# Side-chain swaps in an antibody Fv against the YcgL domain-containing protein IPK77_01640

Target, the YcgL domain-containing protein IPK77_01640 from Gammaproteobacteria: MKLITQIYRSKKEEGMYLYVRKDEGLTRIPDDLLKLFGKPEPAMVLVLTPEKKLAHAKADVVIEQIEEKGFYLQLPPRDQQDQEAKTIRSKNSKLSG

Starting Fv, with heavy (HC) and light (LC) chains each numbered sequentially: VH: EVQLVQSGAEVKKPGSSVKVSCKASGGTFRYYVISWVRQAPGQGLEWMGAIPFFSGKANYAQKFQGRVTITADESTSTAYMELSSLRSEDTAVYYCARNFLVRYYFEYWGQGTLVTVSS VL: NFMLTQPHSVSESPGKTVTISCTRSSGKIGRNLLQWYQQRPGSAPTTVIYEGSKRPSGVPDRFSGSIDSSSNSASLTISGLKTEDEADYYCQSYDFSKDRMIFGGGTKLTVL

Predicted structure:
Amino acid sequence: MKLITQIYRSKKEEGMYLYVRKDEGLTRIPDDLLKLFGKPEPAMVLVLTPEKKLAHAKADVVIEQIEEKGFYLQLPPRDQQDQEAKTIRSKNSKLSG
Amino acid sequence: EVQLVQSGAEVKKPGSSVKVSCKASGGTFRYYVISWVRQAPGQGLEWMGAIPFFSGKANYAQKFQGRVTITADESTSTAYMELSSLRSEDTAVYYCARNFLVRYYFEYWGQGTLVTVSS
Amino acid sequence: NFMLTQPHSVSESPGKTVTISCTRSSGKIGRNLLQWYQQRPGSAPTTVIYEGSKRPSGVPDRFSGSIDSSSNSASLTISGLKTEDEADYYCQSYDFSKDRMIFGGGTKLTVL
Repeated sequence: MKLITQIYRSKKEEGMYLYVRKDEGLTRIPDDLLKLFGKPEPAMVLVLTPEKKLAHAKADVVIEQIEEKGFYLQLPPRDQQDQEAKTIRSKNSKLSG
Repeated sequence: EVQLVQSGAEVKKPGSSVKVSCKASGGTFRYYVISWVRQAPGQGLEWMGAIPFFSGKANYAQKFQGRVTITADESTSTAYMELSSLRSEDTAVYYCARNFLVRYYFEYWGQGTLVTVSS
Repeated sequence: NFMLTQPHSVSESPGKTVTISCTRSSGKIGRNLLQWYQQRPGSAPTTVIYEGSKRPSGVPDRFSGSIDSSSNSASLTISGLKTEDEADYYCQSYDFSKDRMIFGGGTKLTVL
């Protein structure tokens, strides 16, 4: 499976990217998310396969979200990684349930 | 460590309103979304609605549309849920829970707030 | 507008393995959109599986999650059952068309 993907960079929120199907563009992005993202700046076009290595995400997750809702939003890497790991682990470790 | 700390238990009469607060002890982030989930005694989890901090614009489950108001105050890291026209079947534990924007699982749950509606 | 269906209860002996199912009524279940929460009596739910099969740090590896696309269902599997695993378990997913979280009805696990 191959997905021709347009990636947009946010100038407003450094480290934030939108991945979309190239043929759909930004047509399926909620208006309030686009307002948060600011003016989209084209960054690259790439062909995604489930096996493609991405620095901050699994390609199969990215493809699934683009197909389901029309986009994948990459949050700034430090914020995303810190929040996921710290949040879930700390809660489960302390409460045993 | 992040905690979602909810306001204390409440006893209410039918026809009144209740407002429950949920404060994030680690502060807020504009990409956080707070959901409200209730659980009647012996029953399952029921999603009521959610609000992202970045927009302050809540969405609601259809069952609660018109009776529930969800708001957020980013400056105090607090979300609120107000349920009006209370009935005895609204007796439940009300939880807040947090997810990241465009992530569809809850990272943290509040401790729960028991709301009892009785005459 | 879909439902998630779970068995009302399951039971099994300590040391054994149990599987709790979660079936989506319409539309594809999605590999990365299914979560499992554990809720002990008197406590708030906690996450044991997220995004189909991922296990949060601190959750023992005897908890595992899987998706079966052919039956449009998810499974939570708990091996080496302990009495502390006795709890209610909920699956949860997201409805993109209605923009809402959807919970399964919950499963009471009894460890006998």

All structures and outcomes were computed rather than measured.

## Step 1: HC Leu101Phe + LC Arg31Gln

With HC Leu101Phe + LC Arg31Gln, predicted affinity declined relative to the parent, the best design so far. In CDR-H3, Leu101 had rested on the target's strand residue Leu73. In CDR-L1, Arg31 had made a salt bridge to target Asp60, which neutral glutamine cannot form. The variant could not be placed reliably, and neither swap was isolated.

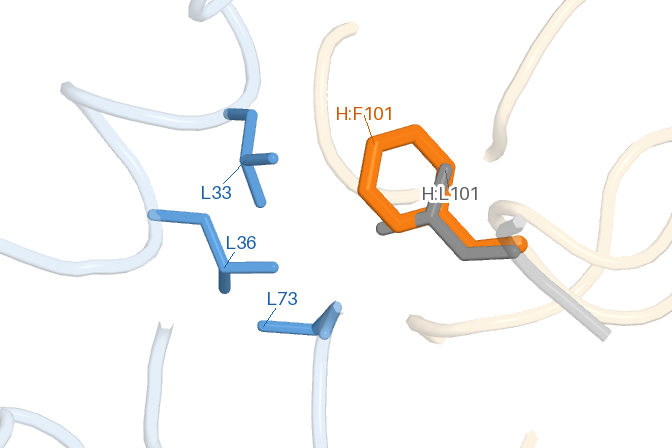
HC Leu101Phe, with the old side chain in gray, the new in orange, and target Leu33, Leu36 and Leu73 in blue. These views use one predicted model apiece and draw its polar contacts as dashes; the discussion ignores those that don't recur across predictions.

## Step 2: HC Phe54Lys + LC Arg31Tyr

Swapping in HC Phe54Lys + LC Arg31Tyr was predicted to leave a weaker binder. In CDR-H2, Phe54 had lain against the target's helical Asp32 and Leu36. Losing that ring or the LC Arg31 charge may have mattered, but no dependable pose emerged.

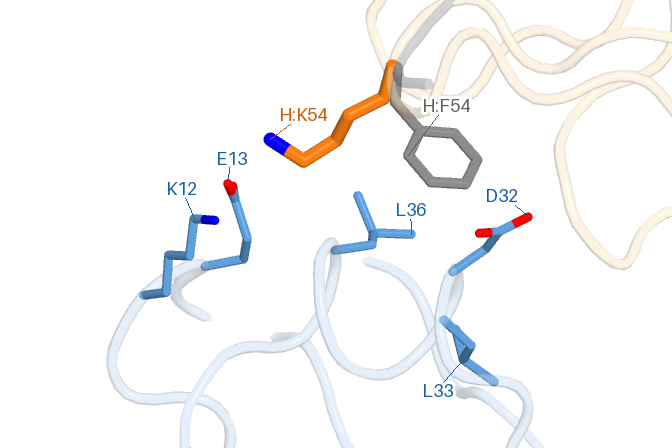
HC Phe54Lys with target Asp32, Leu33 and Leu36.

## Step 3: HC Phe54Asn

HC Phe54Asn alone was predicted to reduce affinity. The pose was uncertain, but a small polar amide would probably cover target Leu36 less well than a phenyl ring.

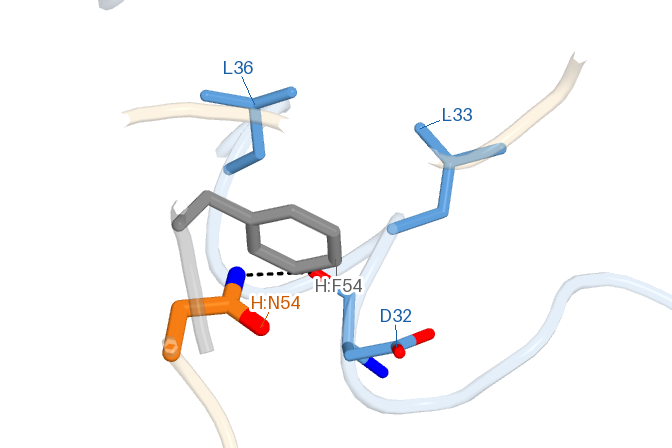
HC Phe54Asn with target Asp32, Leu33 and Leu36.

## Step 4: HC Leu101Asp

Carrying HC Leu101Asp, the Fv formed a weaker modelled interaction than the parent. No clear pose resulted. Aspartate is shorter than leucine and costly to strip of water, so it presumably suited target Leu73 poorly.

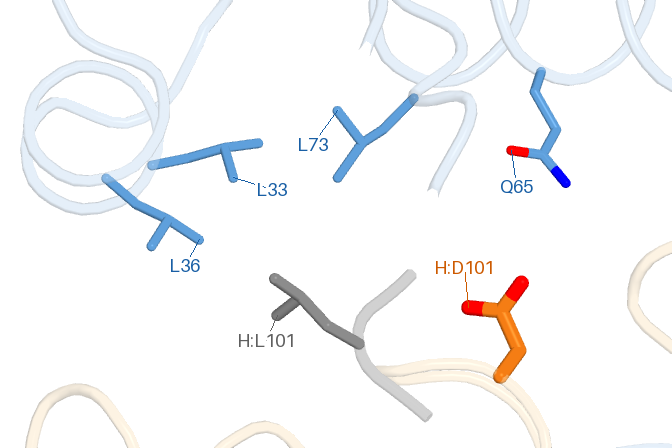
HC Leu101Asp laid onto the parent's pose, with target Gln65 and Leu73.

## Step 5: HC Tyr31Glu + HC Tyr105Lys

The HC Tyr31Glu + HC Tyr105Lys variant's computed affinity decreased. In CDR-H1, Tyr31 had hydrogen-bonded to target Glu13 and touched Met16, Leu36 and Leu75, while Tyr105 in CDR-H3 had met target Ile88. Both swaps traded aromatic surface for charge, a plausible cost, although the new contacts remained unresolved.

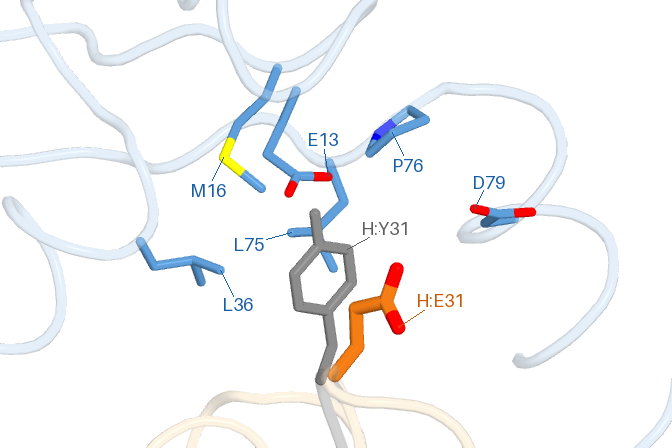
HC Tyr31Glu laid onto the parent's pose, with target Glu13, Met16 and Leu75.

## Step 6: HC Tyr31Ser + LC Arg31Asn

In silico, affinity fell with HC Tyr31Ser + LC Arg31Asn. Serine was probably too small to span the tyrosine's patch, and asparagine offered no charge to target Asp60. Without a trustworthy pose, either explanation stayed tentative.

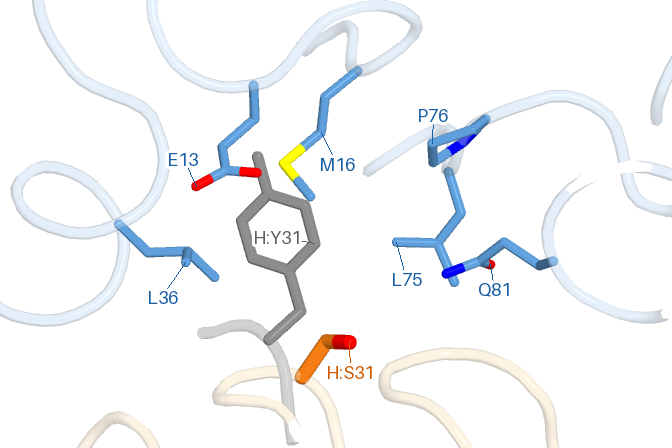
HC Tyr31Ser with target Glu13, Met16 and Leu75.

## Step 7: HC Tyr31Arg + HC Tyr108Leu

Swapping in HC Tyr31Arg + HC Tyr108Leu was predicted to give about as good a binder, and the parent was retained. In a shifted pose, HC Arg31 exchanged the tyrosine's contacts for a salt bridge to target Asp79, perhaps offsetting their loss. Leu108 in CDR-H3 met target Ser90, whereas Tyr108 had touched Thr87 and Lys91.

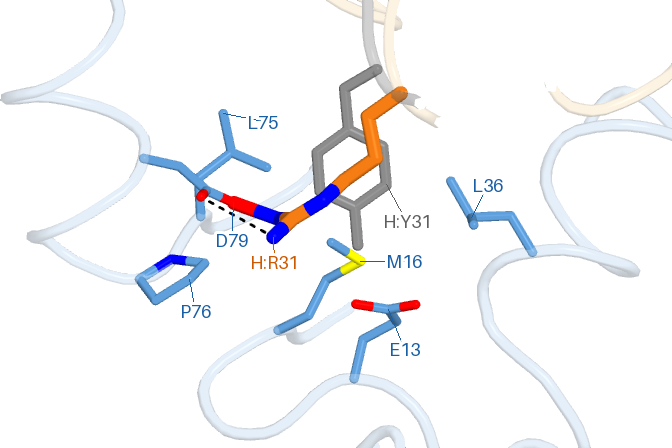
HC Tyr31Arg with target Glu13, Leu75 and Asp79.

## Step 8: HC Arg30Lys

HC Arg30Lys was predicted to enhance affinity, and the variant became the parent. In CDR-H1, arginine had leaned on target Leu36; lysine instead formed a salt bridge with the target's loop residue Glu13 as the pose moved. Since both are positive, the benefit probably came from where the charge sat.

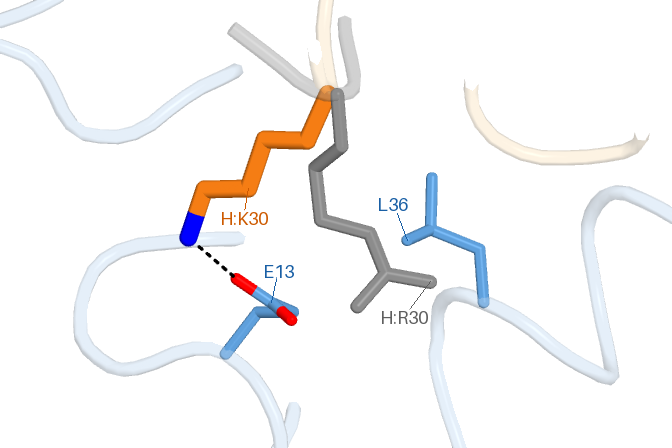
HC Arg30Lys with target Glu13 and Leu36.

## Step 9: HC Phe54Asn

Carrying HC Phe54Asn, the new parent formed a far weaker modelled interaction. As in step 3, no reliable pose emerged, again suggesting that the ring's packing against target Asp32 and Leu36 mattered.

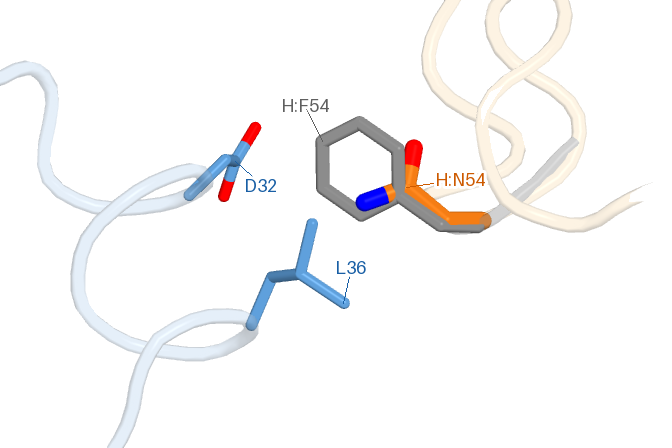
HC Phe54Asn laid onto the parent's pose, with target Asp32 and Leu36.

## Step 10: HC Tyr104Arg + LC Arg31Thr

With HC Tyr104Arg + LC Arg31Thr, predicted affinity decreased sharply. Tyr104 in CDR-H3 had hydrogen-bonded to target Lys69, which arginine might repel. LC Arg31 had shared a backbone hydrogen bond with target Glu64, which branched threonine might disturb. The pose was too uncertain to support either idea.

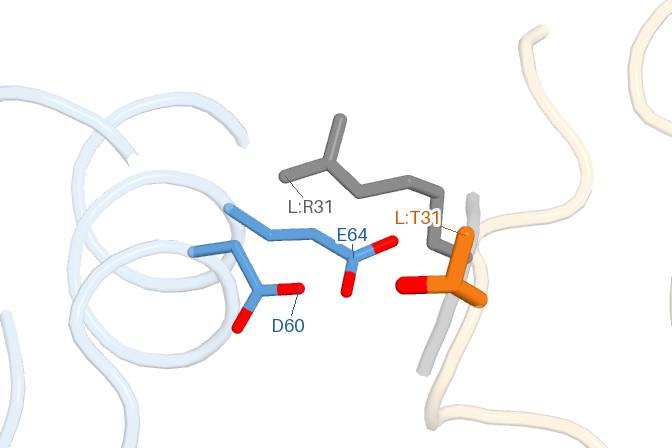
LC Arg31Thr with target Asp60 and Glu64.

## Step 11: HC Phe100Leu + LC Ser57Arg

In silico, HC Phe100Leu + LC Ser57Arg improved affinity greatly, and both swaps were carried forward. In CDR-H3, Phe100 had touched target Gln80, whereas the smaller leucine settled against Leu75 and Gln83. In CDR-L2, Ser57 had grazed target Arg89; arginine lay near the like-charged Lys86, which did not explain a gain.

The pose shifted, so that HC Thr28 hydrogen-bonded to target Asp79, and HC Arg103 and Tyr104 reached target Gln83 and Gln65, respectively. LC Tyr50 left target Ile88. This reseating may have supplied the benefit, but neither swap could be credited alone.

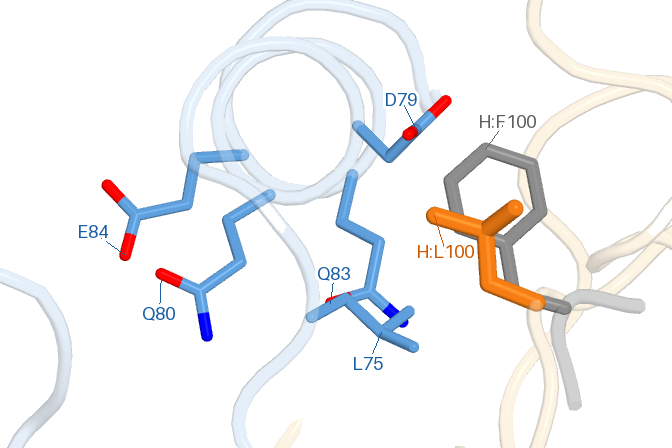
HC Phe100Leu with target Leu75, Gln80 and Gln83.

## Step 12: HC Ser55Gly + LC Gly30Asp

Swapping in HC Ser55Gly + LC Gly30Asp was predicted to leave a much weaker binder, with no settled pose. Ser55 in CDR-H2 and Gly30 in CDR-L1 had only brushed target Asp32 and Glu64, respectively, so lost contacts explained little. Altered loop flexibility or repulsion between aspartate and Glu64 may have contributed.

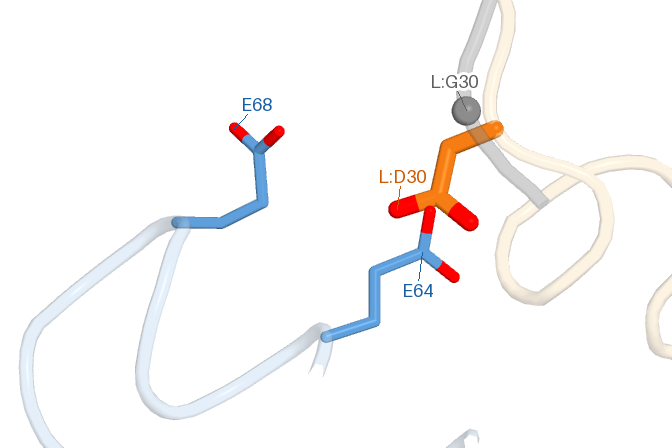
LC Gly30Asp laid onto the parent's pose, with target Glu64 and Glu68.

## Step 13: LC Asn32Glu

LC Asn32Glu was predicted to reduce affinity greatly. This CDR-L1 asparagine had hydrogen-bonded to target Lys58, Asp60 and Glu64. Glutamate still touched target Val61 and gained a salt bridge to Lys58, but lost those hydrogen bonds, probably because a carboxylate cannot donate to acidic partners. The pose moved, adding packing elsewhere but breaking the bond from HC Thr28 to target Asp79.

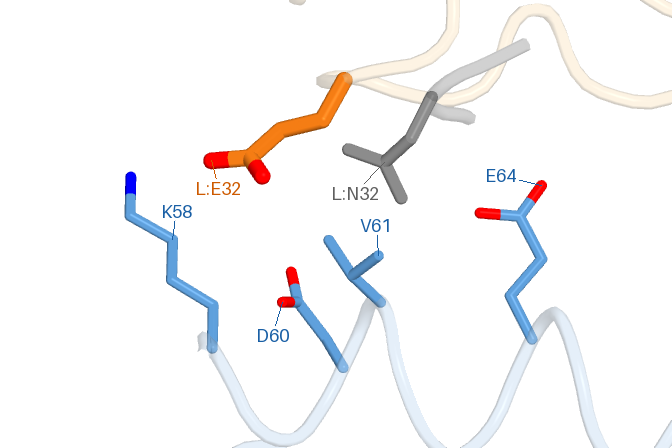
LC Asn32Glu with target Lys58, Asp60, Val61 and Glu64.

## Step 14: HC Phe29Val + HC Val102Asn

Carrying HC Phe29Val + HC Val102Asn, the Fv formed a stronger modelled interaction and became the parent. Position 29 in CDR-H1 made no lasting target contact before or after. In CDR-H3, Val102 had rested on target Phe71 and Leu73. Asn102 packed against target Leu73 and Leu75, hydrogen-bonded to Gln80 and the Leu73 backbone, and bonded through its own backbone to Gln65.

These bonds may have outweighed losses in the shifted pose: HC Lys30's packing against target Glu13 and Leu36, and HC Arg103's hydrogen bond to target Tyr72. An indirect contribution from HC Val29 remained possible.

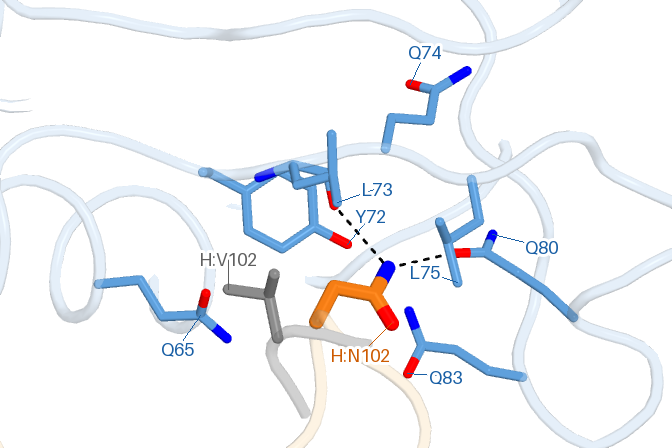
HC Val102Asn with target Gln65, Leu73, Leu75 and Gln80.

## Step 15: HC Tyr31Asn + HC Tyr104Lys

The HC Tyr31Asn + HC Tyr104Lys variant's computed affinity dropped steeply. Asn31 still touched target Leu75 and hydrogen-bonded to Asp79, but no longer reached Glu13, Met16 or Pro76. Tyr104 had packed against target Gln65 and Lys69 and hydrogen-bonded to the latter; lysine instead brought a like charge beside Lys69. Either change could have been costly.

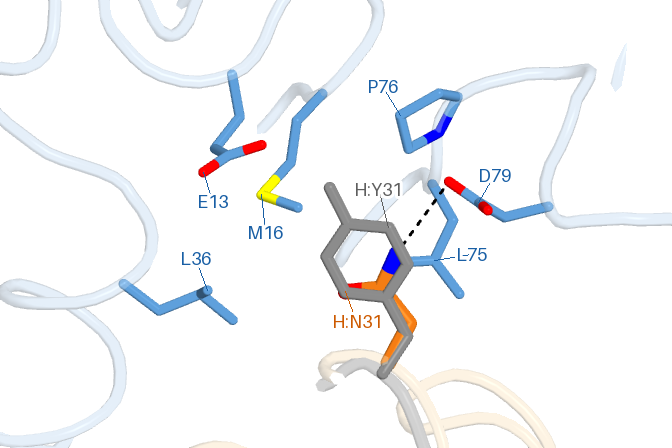
HC Tyr31Asn with target Glu13, Met16, Leu75 and Asp79.

## What the target wanted from a binder

The best design came from step 14 and was predicted to be far better than the start. It carried HC Phe29Val + HC Arg30Lys + HC Phe100Leu + HC Val102Asn + LC Ser57Arg.

Final Fv: VH: EVQLVQSGAEVKKPGSSVKVSCKASGGTVKYYVISWVRQAPGQGLEWMGAIPFFSGKANYAQKFQGRVTITADESTSTAYMELSSLRSEDTAVYYCARNLLNRYYFEYWGQGTLVTVSS VL: NFMLTQPHSVSESPGKTVTISCTRSSGKIGRNLLQWYQQRPGSAPTTVIYEGSKRPRGVPDRFSGSIDSSSNSASLTISGLKTEDEADYYCQSYDFSKDRMIFGGGTKLTVL

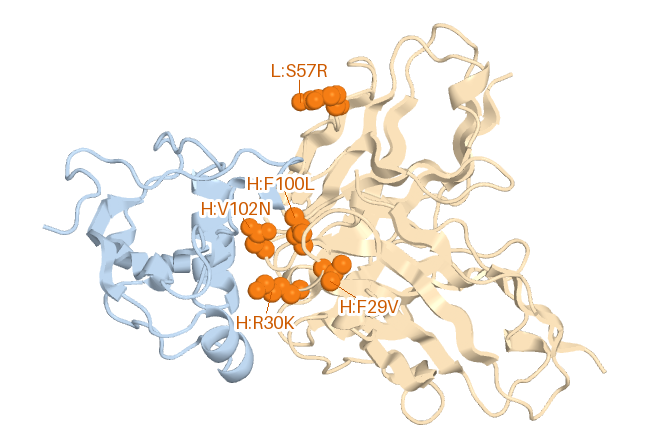
The final complex, with the target pale blue, the binder pale orange and side chains that differ from the start as orange spheres.

The predictions favored nonpolar side chains against the target's leucines: HC Phe54 on Leu33 and Leu36, HC Leu101 on Leu73 and, within a paired swap, HC Leu100 on Leu75. Paired swaps also supported hydrogen-bonding side chains at HC Asn102 and Tyr104, and tyrosine at HC 31, although arginine appeared tolerable there.

Acidic target residues were best met by positive charges or hydrogen-bond donors: HC Lys30 at Glu13, and LC Arg31 and Asn32 along the helix bearing Asp60 and Glu64. The predictions disfavored a small polar residue at HC 54 and acids at HC 101 or LC 32. Less certainly, they argued against positive charge at HC 104, an acid at LC 30 and replacing LC Arg31.